# Shaping a minibinder against a bacterial SRPBCC family protein

The starting design is a 63-residue minibinder whose two helices lie against a largely hydrophobic helix and nearby loops of its target, a bacterial SRPBCC family protein. All structures and binding effects described here are computed, and none is measured.

Target sequence: MDDAIRWPRGFEPAVSPVHVINRIDTATPPDIVWARLVHANGWPTIYANASHVKVEGGGDLFAGARFTWKTFGIALESEVKEFVPETRIAWLATGIGVQAYHAWLITPTASGCTILTEETQHGLVARSGRLIFPNRMERWHQKWLEALAA

Starting binder: MSPEMQRDYAKLRAKSVGLEKEFARDAAAAGGDQKKIGAAEAKMMRKQMKNVNKFMKKHPESQ

The predicted pose of the binder on its target:
Amino acid sequence: MDDAIRWPRGFEPAVSPVHVINRIDTATPPDIVWARLVHANGWPTIYANASHVKVEGGGDLFAGARFTWKTFGIALESEVKEFVPETRIAWLATGIGVQAYHAWLITPTASGCTILTEETQHGLVARSGRLIFPNRMERWHQKWLEALAA
Amino acid sequence: MSPEMQRDYAKLRAKSVGLEKEFARDAAAAGGDQKKIGAAEAKMMRKQMKNVNKFMKKHPESQ
Repeated sequence: MDDAIRWPRGFEPAVSPVHVINRIDTATPPDIVWARLVHANGWPTIYANASHVKVEGGGDLFAGARFTWKTFGIALESEVKEFVPETRIAWLATGIGVQAYHAWLITPTASGCTILTEETQHGLVARSGRLIFPNRMERWHQKWLEALAA
Repeated sequence: MSPEMQRDYAKLRAKSVGLEKEFARDAAAAGGDQKKIGAAEAKMMRKQMKNVNKFMKKHPESQ
């Protein structure tokens, strides 16, 4: 039960043209991974595919936080829709030709945690990007997981 | 990705946005007729696939 992403209506994998899944096991504790993940202003320093991050209010992400950023060359407006400290965060993102839901699940293990991240997308820009670059999102999302897990 | 590929990809993204706008106009004009809406969506997807295929033929290294 607690090992699956919770999808809002319309962004379930079964009805989404794009769905990516990444996972990593790490010795890093859940609270450290969580702190890195919600510190969105720090993302560009650990994840080269994130830039121009601005969180309304200036701090870390929180329940309902709005933030803007750029990834894969697309400027996004995002809003946190799920927020369970040290366990779950997910946000809805919109950009030109893209609507996305990106979710994270941190599960404690005996030696650290497992980090699961999944994203679903809609829109023709999203569809074309997936067709043209079929593994690009997974490759970059794995780099993000590696940075969070370090 | 080369500078040429980046420019061509940006153009493809712009064309995709244009196709979504064209669909929105066609769907609004359909007045709730689901067959007309389906036909408009099929037209949009056919044009999108043509644009995607042209890009991939020019840039086979994108895979």

Binder helix 1 reaches the target's Ile96, Val125 and Ile132, and helix 2 runs from Leu124 to Ile132. Both ends of the binder meet Phe133. Residues numbered above 63 are always the target's, and the rest are the binder's. Each trial mutates the parent sequence, meaning the best design so far, and is compared with it.

## Helix 1 and the surface around Val125

The first trial is Arg13Gln. Arg13 hydrogen-bonds to the Phe72 backbone and touches Ile74 and Val125, close to the like-charged Arg136. Should this mutation go into affinity maturation? It is optional, as predicted binding is about the same, and the parent stays. Gln13 keeps only Val125, so relief from charge repulsion may offset the lost contacts.

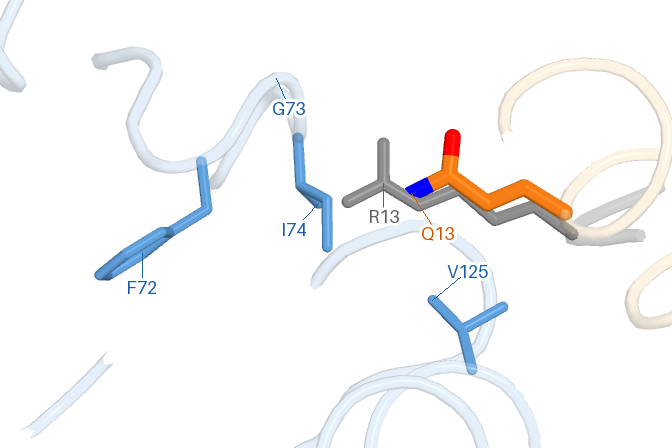
Arg13Gln near Phe72, Ile74 and Val125, with the old side chain gray, the new one orange and target residues blue. These views use one predicted model apiece and draw its polar contacts as dashes; the text counts only contacts that most of the models share.

Next come Ser16Ala, Leu19Ile and Gln63Pro. Ser16 rests on Leu124 and Val125, Leu19 grazes Leu124, and Gln63, in the tail, hydrogen-bonds to the Leu131 and Ile132 backbone. Does the variant at least match the parent? No, it is predicted to fall far short, with no reliable placement on the target. Proline cannot donate glutamine's hydrogen bonds, which may contribute.

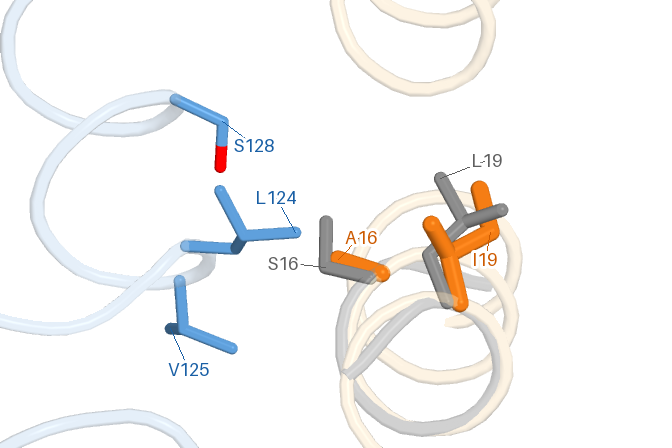
Ser16Ala and Leu19Ile laid onto the parent's pose, near Leu124, Val125 and Ser128.

Arg13Gln returns with Ala14Met, Glu41Tyr and Met45Asp. Arg13 has its original contacts, Ala14 and Glu41 have no steady partner, and Met45 lies against Leu124. Is it fair to say this variant outperforms the parent? Yes, it is predicted to bind better and becomes the parent. Gln13 touches Val125, Met14 reaches Ile96, and Arg127 gains a hydrogen bond from Tyr41 and a salt bridge with Asp45. Since Arg13Gln alone was neutral, the gain probably involves the other mutations.

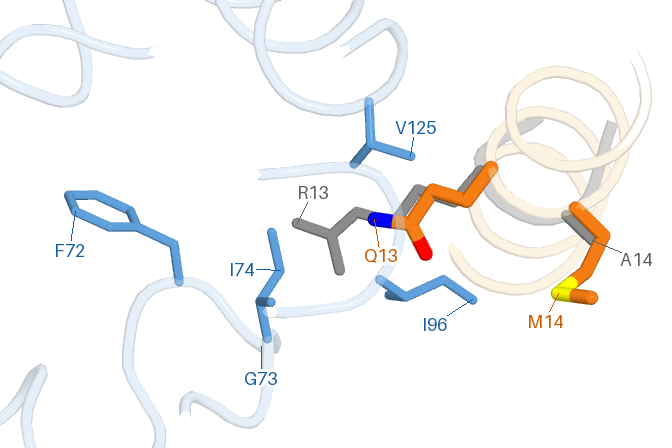
Arg13Gln and Ala14Met near Phe72, Ile74, Ile96 and Val125.

Met14Leu, Ser16Ile and Phe55Gln alter residues touching Ile96, Leu124 and Ile132, respectively. Would binding be weaker or stronger? Weaker, the prediction says. Ile16 adds Val125, but Leu14 only skims Ile96, and Gln48 loses its hydrogen bond to the Leu124 backbone. Gln55 still meets Ile132, though a polar amide probably suits that hydrocarbon surface less well.

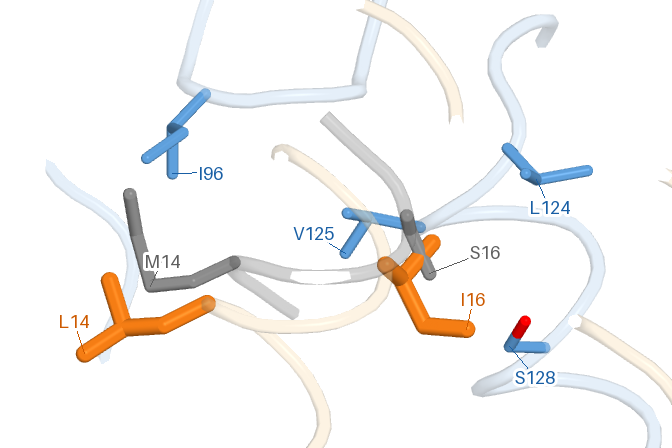
Ser16Ile and Met14Leu near Ile96, Leu124 and Val125.

## The stretch from Arg127 to Phe133

The next trial combines Tyr9Arg, Ser16Asp, Phe55Leu and Ser62Asp. Tyr9 covers Ile132 and Phe133, Ser16 meets Leu124, Phe55 meets Ile132, and Ser62 brushes Ile132 and Phe133. Are these mutations worth carrying forward? No, predicted binding is far worse, and the binder sits differently. Arg9 hydrogen-bonds to the Leu131 backbone, Asp16 pairs with Arg139, and Leu55 and Asp62 lack steady partners. Charges facing hydrophobic residues may disfavor the original arrangement.

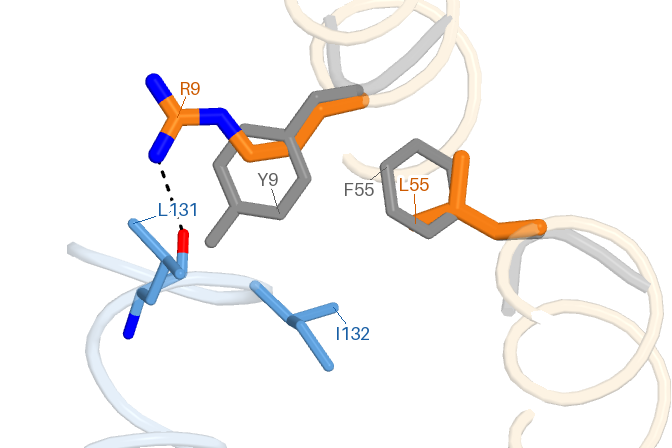
Tyr9Arg and Phe55Leu near Leu131 and Ile132, with the old binder laid onto the new pose.

Asp45Met restores methionine where aspartate forms a salt bridge with Arg127. Does this keep up with the parent? Yes, it is predicted to match it, and Asp45 stays. Met45 lies against Leu124 and Arg127, suggesting that nonpolar contact can stand in for the charge pair.

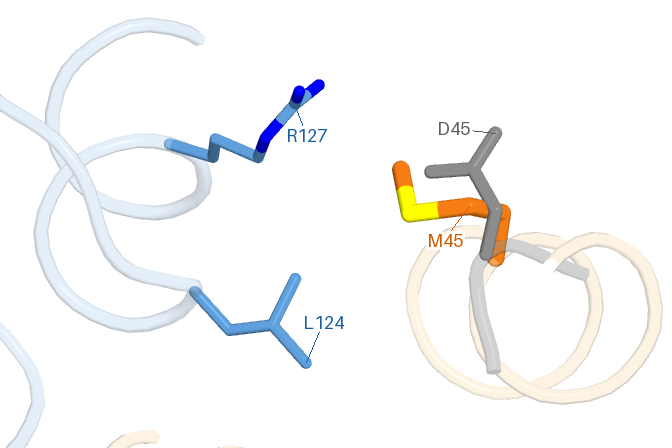
Asp45Met beside Leu124 and Arg127.

Now take Tyr9Trp, Leu19Glu, Val52Ile and Phe55Leu. Tyr9 touches Ile132 and Phe133, Leu19 grazes Leu124, Val52 nestles among Ser128, Leu131 and Ile132, and Phe55 meets Ile132. Is this an improvement? No, it is predicted to be far worse, and its position is uncertain. Larger side chains at 9 and 52 might crowd the target helix, but no single cause can be identified.

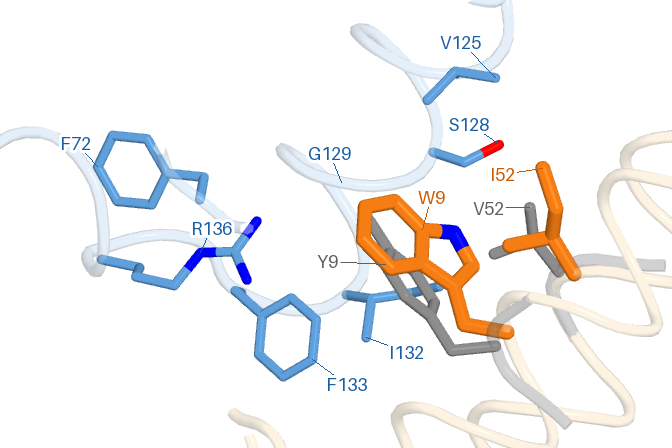
Tyr9Trp and Val52Ile laid onto the parent's pose, near Ser128, Ile132, Phe133 and Arg136.

## The region around Leu124

Ser16Ala, Glu20Asp and Gln48Phe all change residues that touch Leu124. Glu20 and Gln48 also hydrogen-bond to its backbone, and Gln48 to Ser128. Should we expect weaker or stronger binding? Much stronger, by prediction, and this becomes the parent. Phe48 spreads across Leu124, Arg127, Ser128 and Leu131. Ala16 keeps Leu124, Asp20 hardly reaches it, and Tyr41 loses its bond to Arg127. Burial of the aromatic ring plausibly outweighs the lost hydrogen bonds, although this trial does not isolate it.

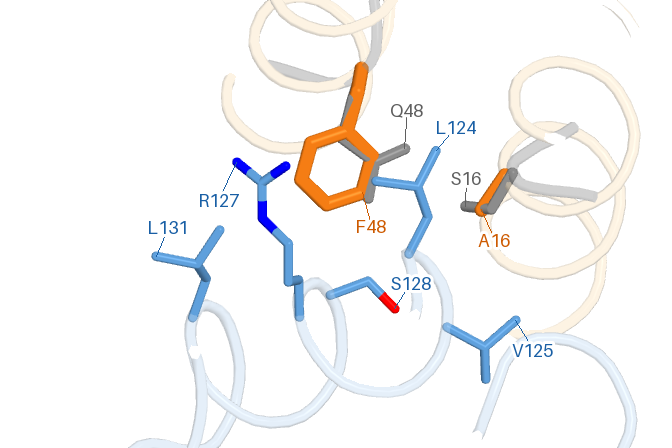
Gln48Phe and Ser16Ala among Leu124, Val125, Arg127, Ser128 and Leu131.

Phe48Asn, Val52Ser and Ser62Arg come next. Phe48 spans Leu124 to Leu131, Val52 touches Leu131, and Ser62 now meets Phe133 and hydrogen-bonds to the Ile132 backbone. Do these belong in the next round? No, they seem to undermine predicted binding severely. Asn48 and Ser52 both hydrogen-bond to Ser128 but give up Leu131, while Arg62 keeps serine's contacts. The new polar bonds probably cannot repay the lost hydrophobic cover.

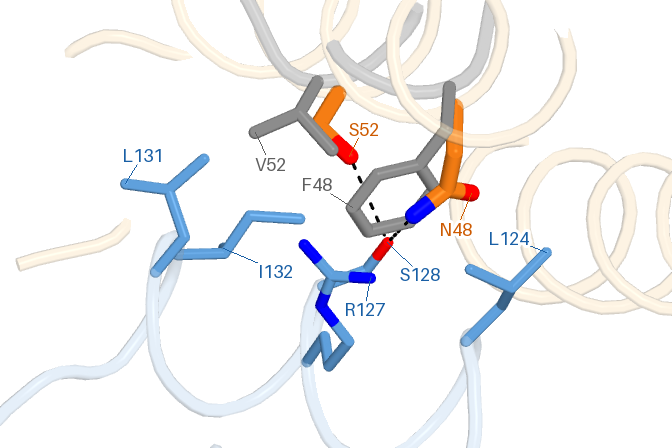
Phe48Asn and Val52Ser near Leu124, Ser128 and Leu131.

Consider Asp20Phe, Asp45Ala, Phe48His and Val52Ala. Asp20 skims Leu124, Asp45 pairs with Arg127, and Phe48 and Val52 cover Leu131. Is the variant at least as good as the parent? No, it falls far short in the prediction, which finds no dependable binding position. A more polar ring at 48 and smaller side chains at 45 and 52 may leave helix 2 too little grip.

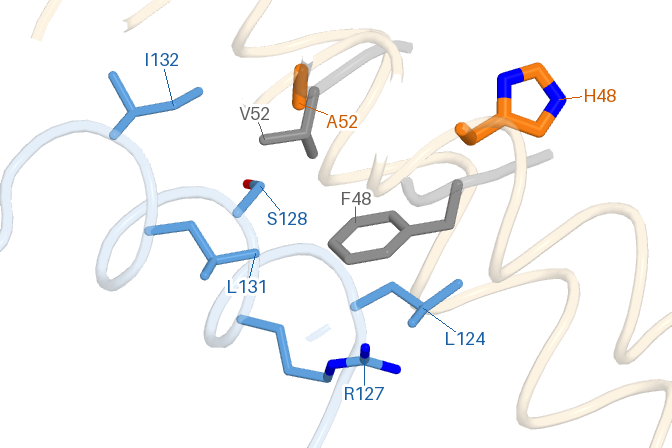
Phe48His and Val52Ala laid onto the parent's pose, near Leu124, Arg127, Ser128 and Leu131.

Asp20Glu lengthens a side chain that only brushes Leu124. Does it beat the parent? Yes, it is predicted to bind better and is carried forward. Glu20 again rests on Leu124 and hydrogen-bonds to its backbone, apparently because the extra methylene supplies the reach. The earlier large gain therefore probably came despite Glu20Asp.

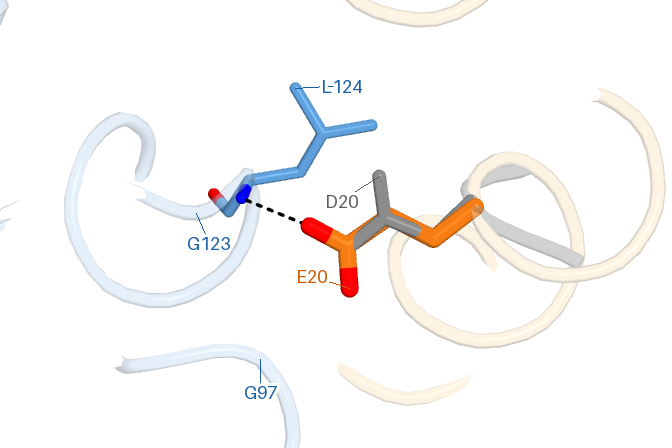
Asp20Glu near Gly97, Gly123 and Leu124.

Leu12Ile, Leu19Val and Phe55Ile follow. Leu12 lightly touches Ser128 and Ile132, Leu19 grazes Leu124, and Phe55 lies on Ile132. Which way does binding move? It is predicted to weaken. Ile12 and Ile55 keep the same partners, Val19 meets Leu124, and Tyr9 gains a hydrogen bond to Arg136, so the contacts do not explain the decline. All the new residues are beta-branched, which can destabilize helices.

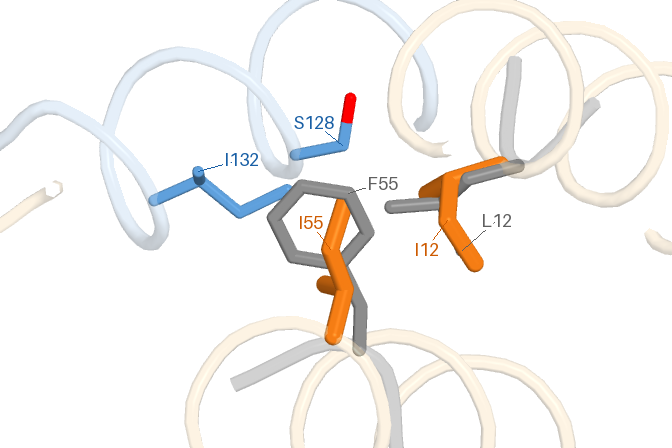
Leu12Ile and Phe55Ile beside Ser128 and Ile132.

Next are Ala16Gly, Val17Glu, Asp45Thr and Phe48Met. Ala16 touches Leu124, Val17 touches Ile96, Asp45 pairs with Arg127, and Phe48 spans Leu124 to Leu131. Should this set advance? No, predicted binding drops sharply, and the variant cannot be placed with confidence. Glycine may loosen helix 1, glutamate would face hydrophobic Ile96, and methionine lacks the broad ring.

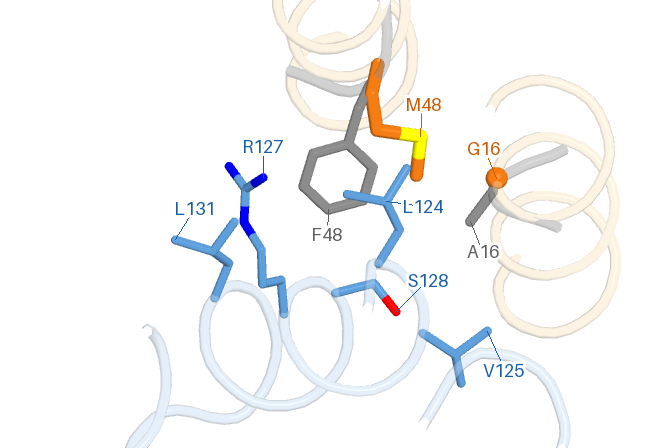
Phe48Met and Ala16Gly laid onto the parent's pose, near Leu124, Val125, Arg127 and Leu131.

Another trial joins Ala16Ile, Val17Arg, Leu19Phe and Gln63Phe. Ala16 meets Leu124, Val17 meets Ile96, Leu19 grazes Leu124, and Gln63 hydrogen-bonds to the Leu131 backbone. Does it reach the parent's level? No, it is predicted to fall short. Ile16 adds Val125 as Gln13 loses it, Arg17 still touches Ile96, and the new phenylalanines only skim the target. Charge beside Ile96 or the tail's lost hydrogen bond could be responsible.

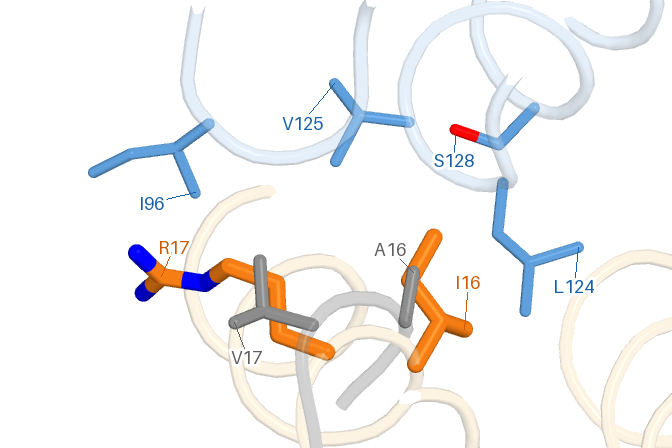
Ala16Ile and Val17Arg near Ile96, Leu124 and Val125.

## The Ile132 and Phe133 patch and its neighbors

Met1Ile changes the binder's first residue, which leans on Phe133. Does it outperform the parent? No, predicted binding is on par, and Met1 stays. Ile1 also touches Phe133, suggesting that either hydrophobic side chain serves in this loop.

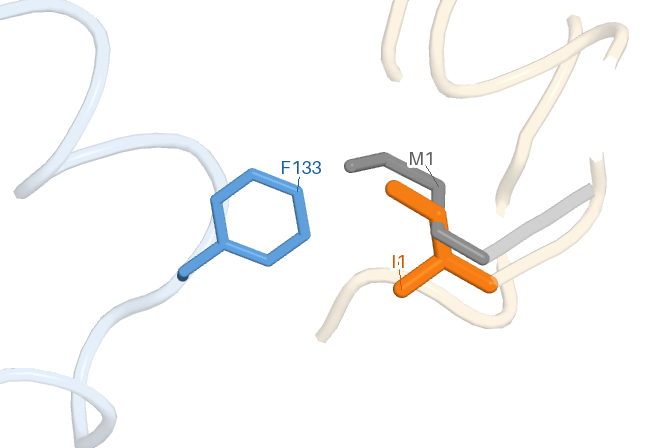
Met1Ile beside Phe133.

Tyr9Phe, Ala16His, Glu20Ala and Phe55Tyr arrive together. Tyr9 covers Ile132 and Phe133, Ala16 touches Leu124, Glu20 hydrogen-bonds to its backbone, and Phe55 meets Ile132. Is binding likely to be stronger or weaker? Weaker, according to the prediction. Phe9, His16 and Tyr55 keep the old partners, but Ala20 scarcely reaches Leu124 and Met5 leaves Phe133. Losing the Glu20 bond is a plausible cause, since aspartate there also fared worse than glutamate.

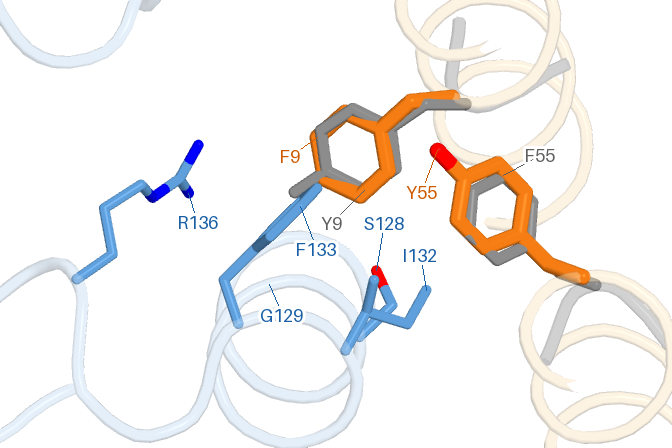
Tyr9Phe and Phe55Tyr near Gly129, Ile132, Phe133 and Arg136.

Now consider Leu12Tyr, Met44Lys and Phe48Met. Leu12 brushes Ser128 and Ile132, Met44 rests on Leu124, and Phe48 spans Leu124 to Leu131. Are these worth keeping? No, predicted binding is far worse, with no trustworthy model of the complex. A charge beside Leu124, loss of the ring at 48 and extra bulk at 12 could each contribute.

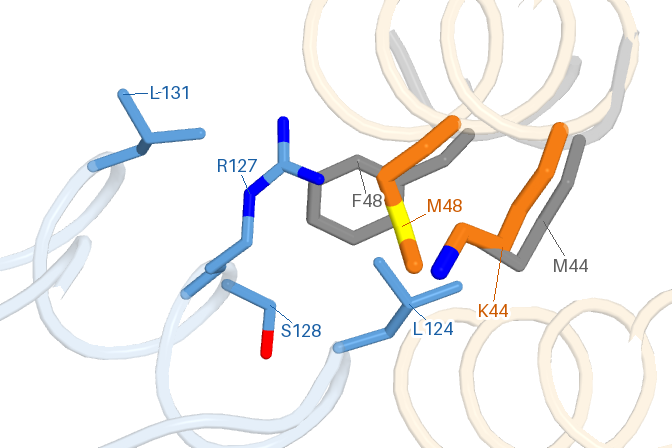
Phe48Met and Met44Lys laid onto the parent's pose, near Leu124, Arg127, Ser128 and Leu131.

Tyr9Leu replaces the ring that touches Ile132 and Phe133. Does it hold the parent's level? Yes, predicted binding is about equal, and Tyr9 stays. Leu9 keeps only Phe133, while Gln13 gains a hydrogen bond to Ser128. An aromatic residue thus seems optional here.

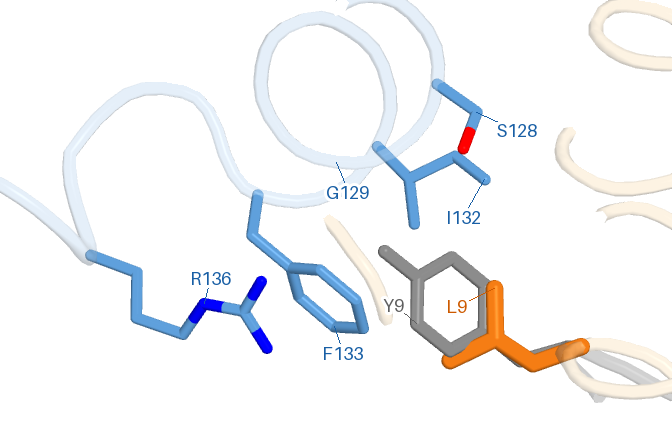
Tyr9Leu near Ser128, Ile132, Phe133 and Arg136.

## The whole interface

The best design comes from the Asp20Glu trial and carries Arg13Gln, Ala14Met, Ser16Ala, Glu41Tyr, Met45Asp and Gln48Phe. It is predicted to bind far better than the start, with a confidently modelled interface.

Final binder: MSPEMQRDYAKLQMKAVGLEKEFARDAAAAGGDQKKIGAAYAKMDRKFMKNVNKFMKKHPESQ

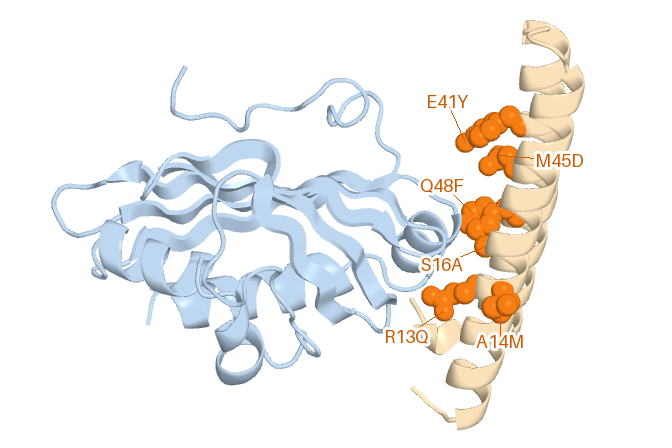
The final complex, with the target pale blue, the binder pale orange and side chains that differ from the start as orange spheres.

The predictions favor hydrophobic cover along the target helix. Phe48 spans Leu124 to Leu131, flanked by Met44 and a small Ala16 at Leu124, and by Met49 and Val52 at Leu131. Phe55 and Met56 cover Ile132, Val17 meets Ile96, and Met1, Met5 and Tyr9 gather at Phe133, with isoleucine tolerated at 1 and leucine at 9.

Polar residues are favored where they reach a partner. Glutamate at 20 bonds to the Leu124 backbone and is preferred to aspartate, while Gln63 bonds to the Leu131 backbone. Position 45 accepts aspartate or methionine beside Arg127, and position 13 accepts arginine or glutamine beside Val125.

The predictions argue against replacing Phe48 or Phe55, making position 52 smaller or polar, putting anything larger or glycine in place of Ala16, and adding charge at 9, 17 or 44. These warnings come from combined mutations, so each is less certain than a result from a single change.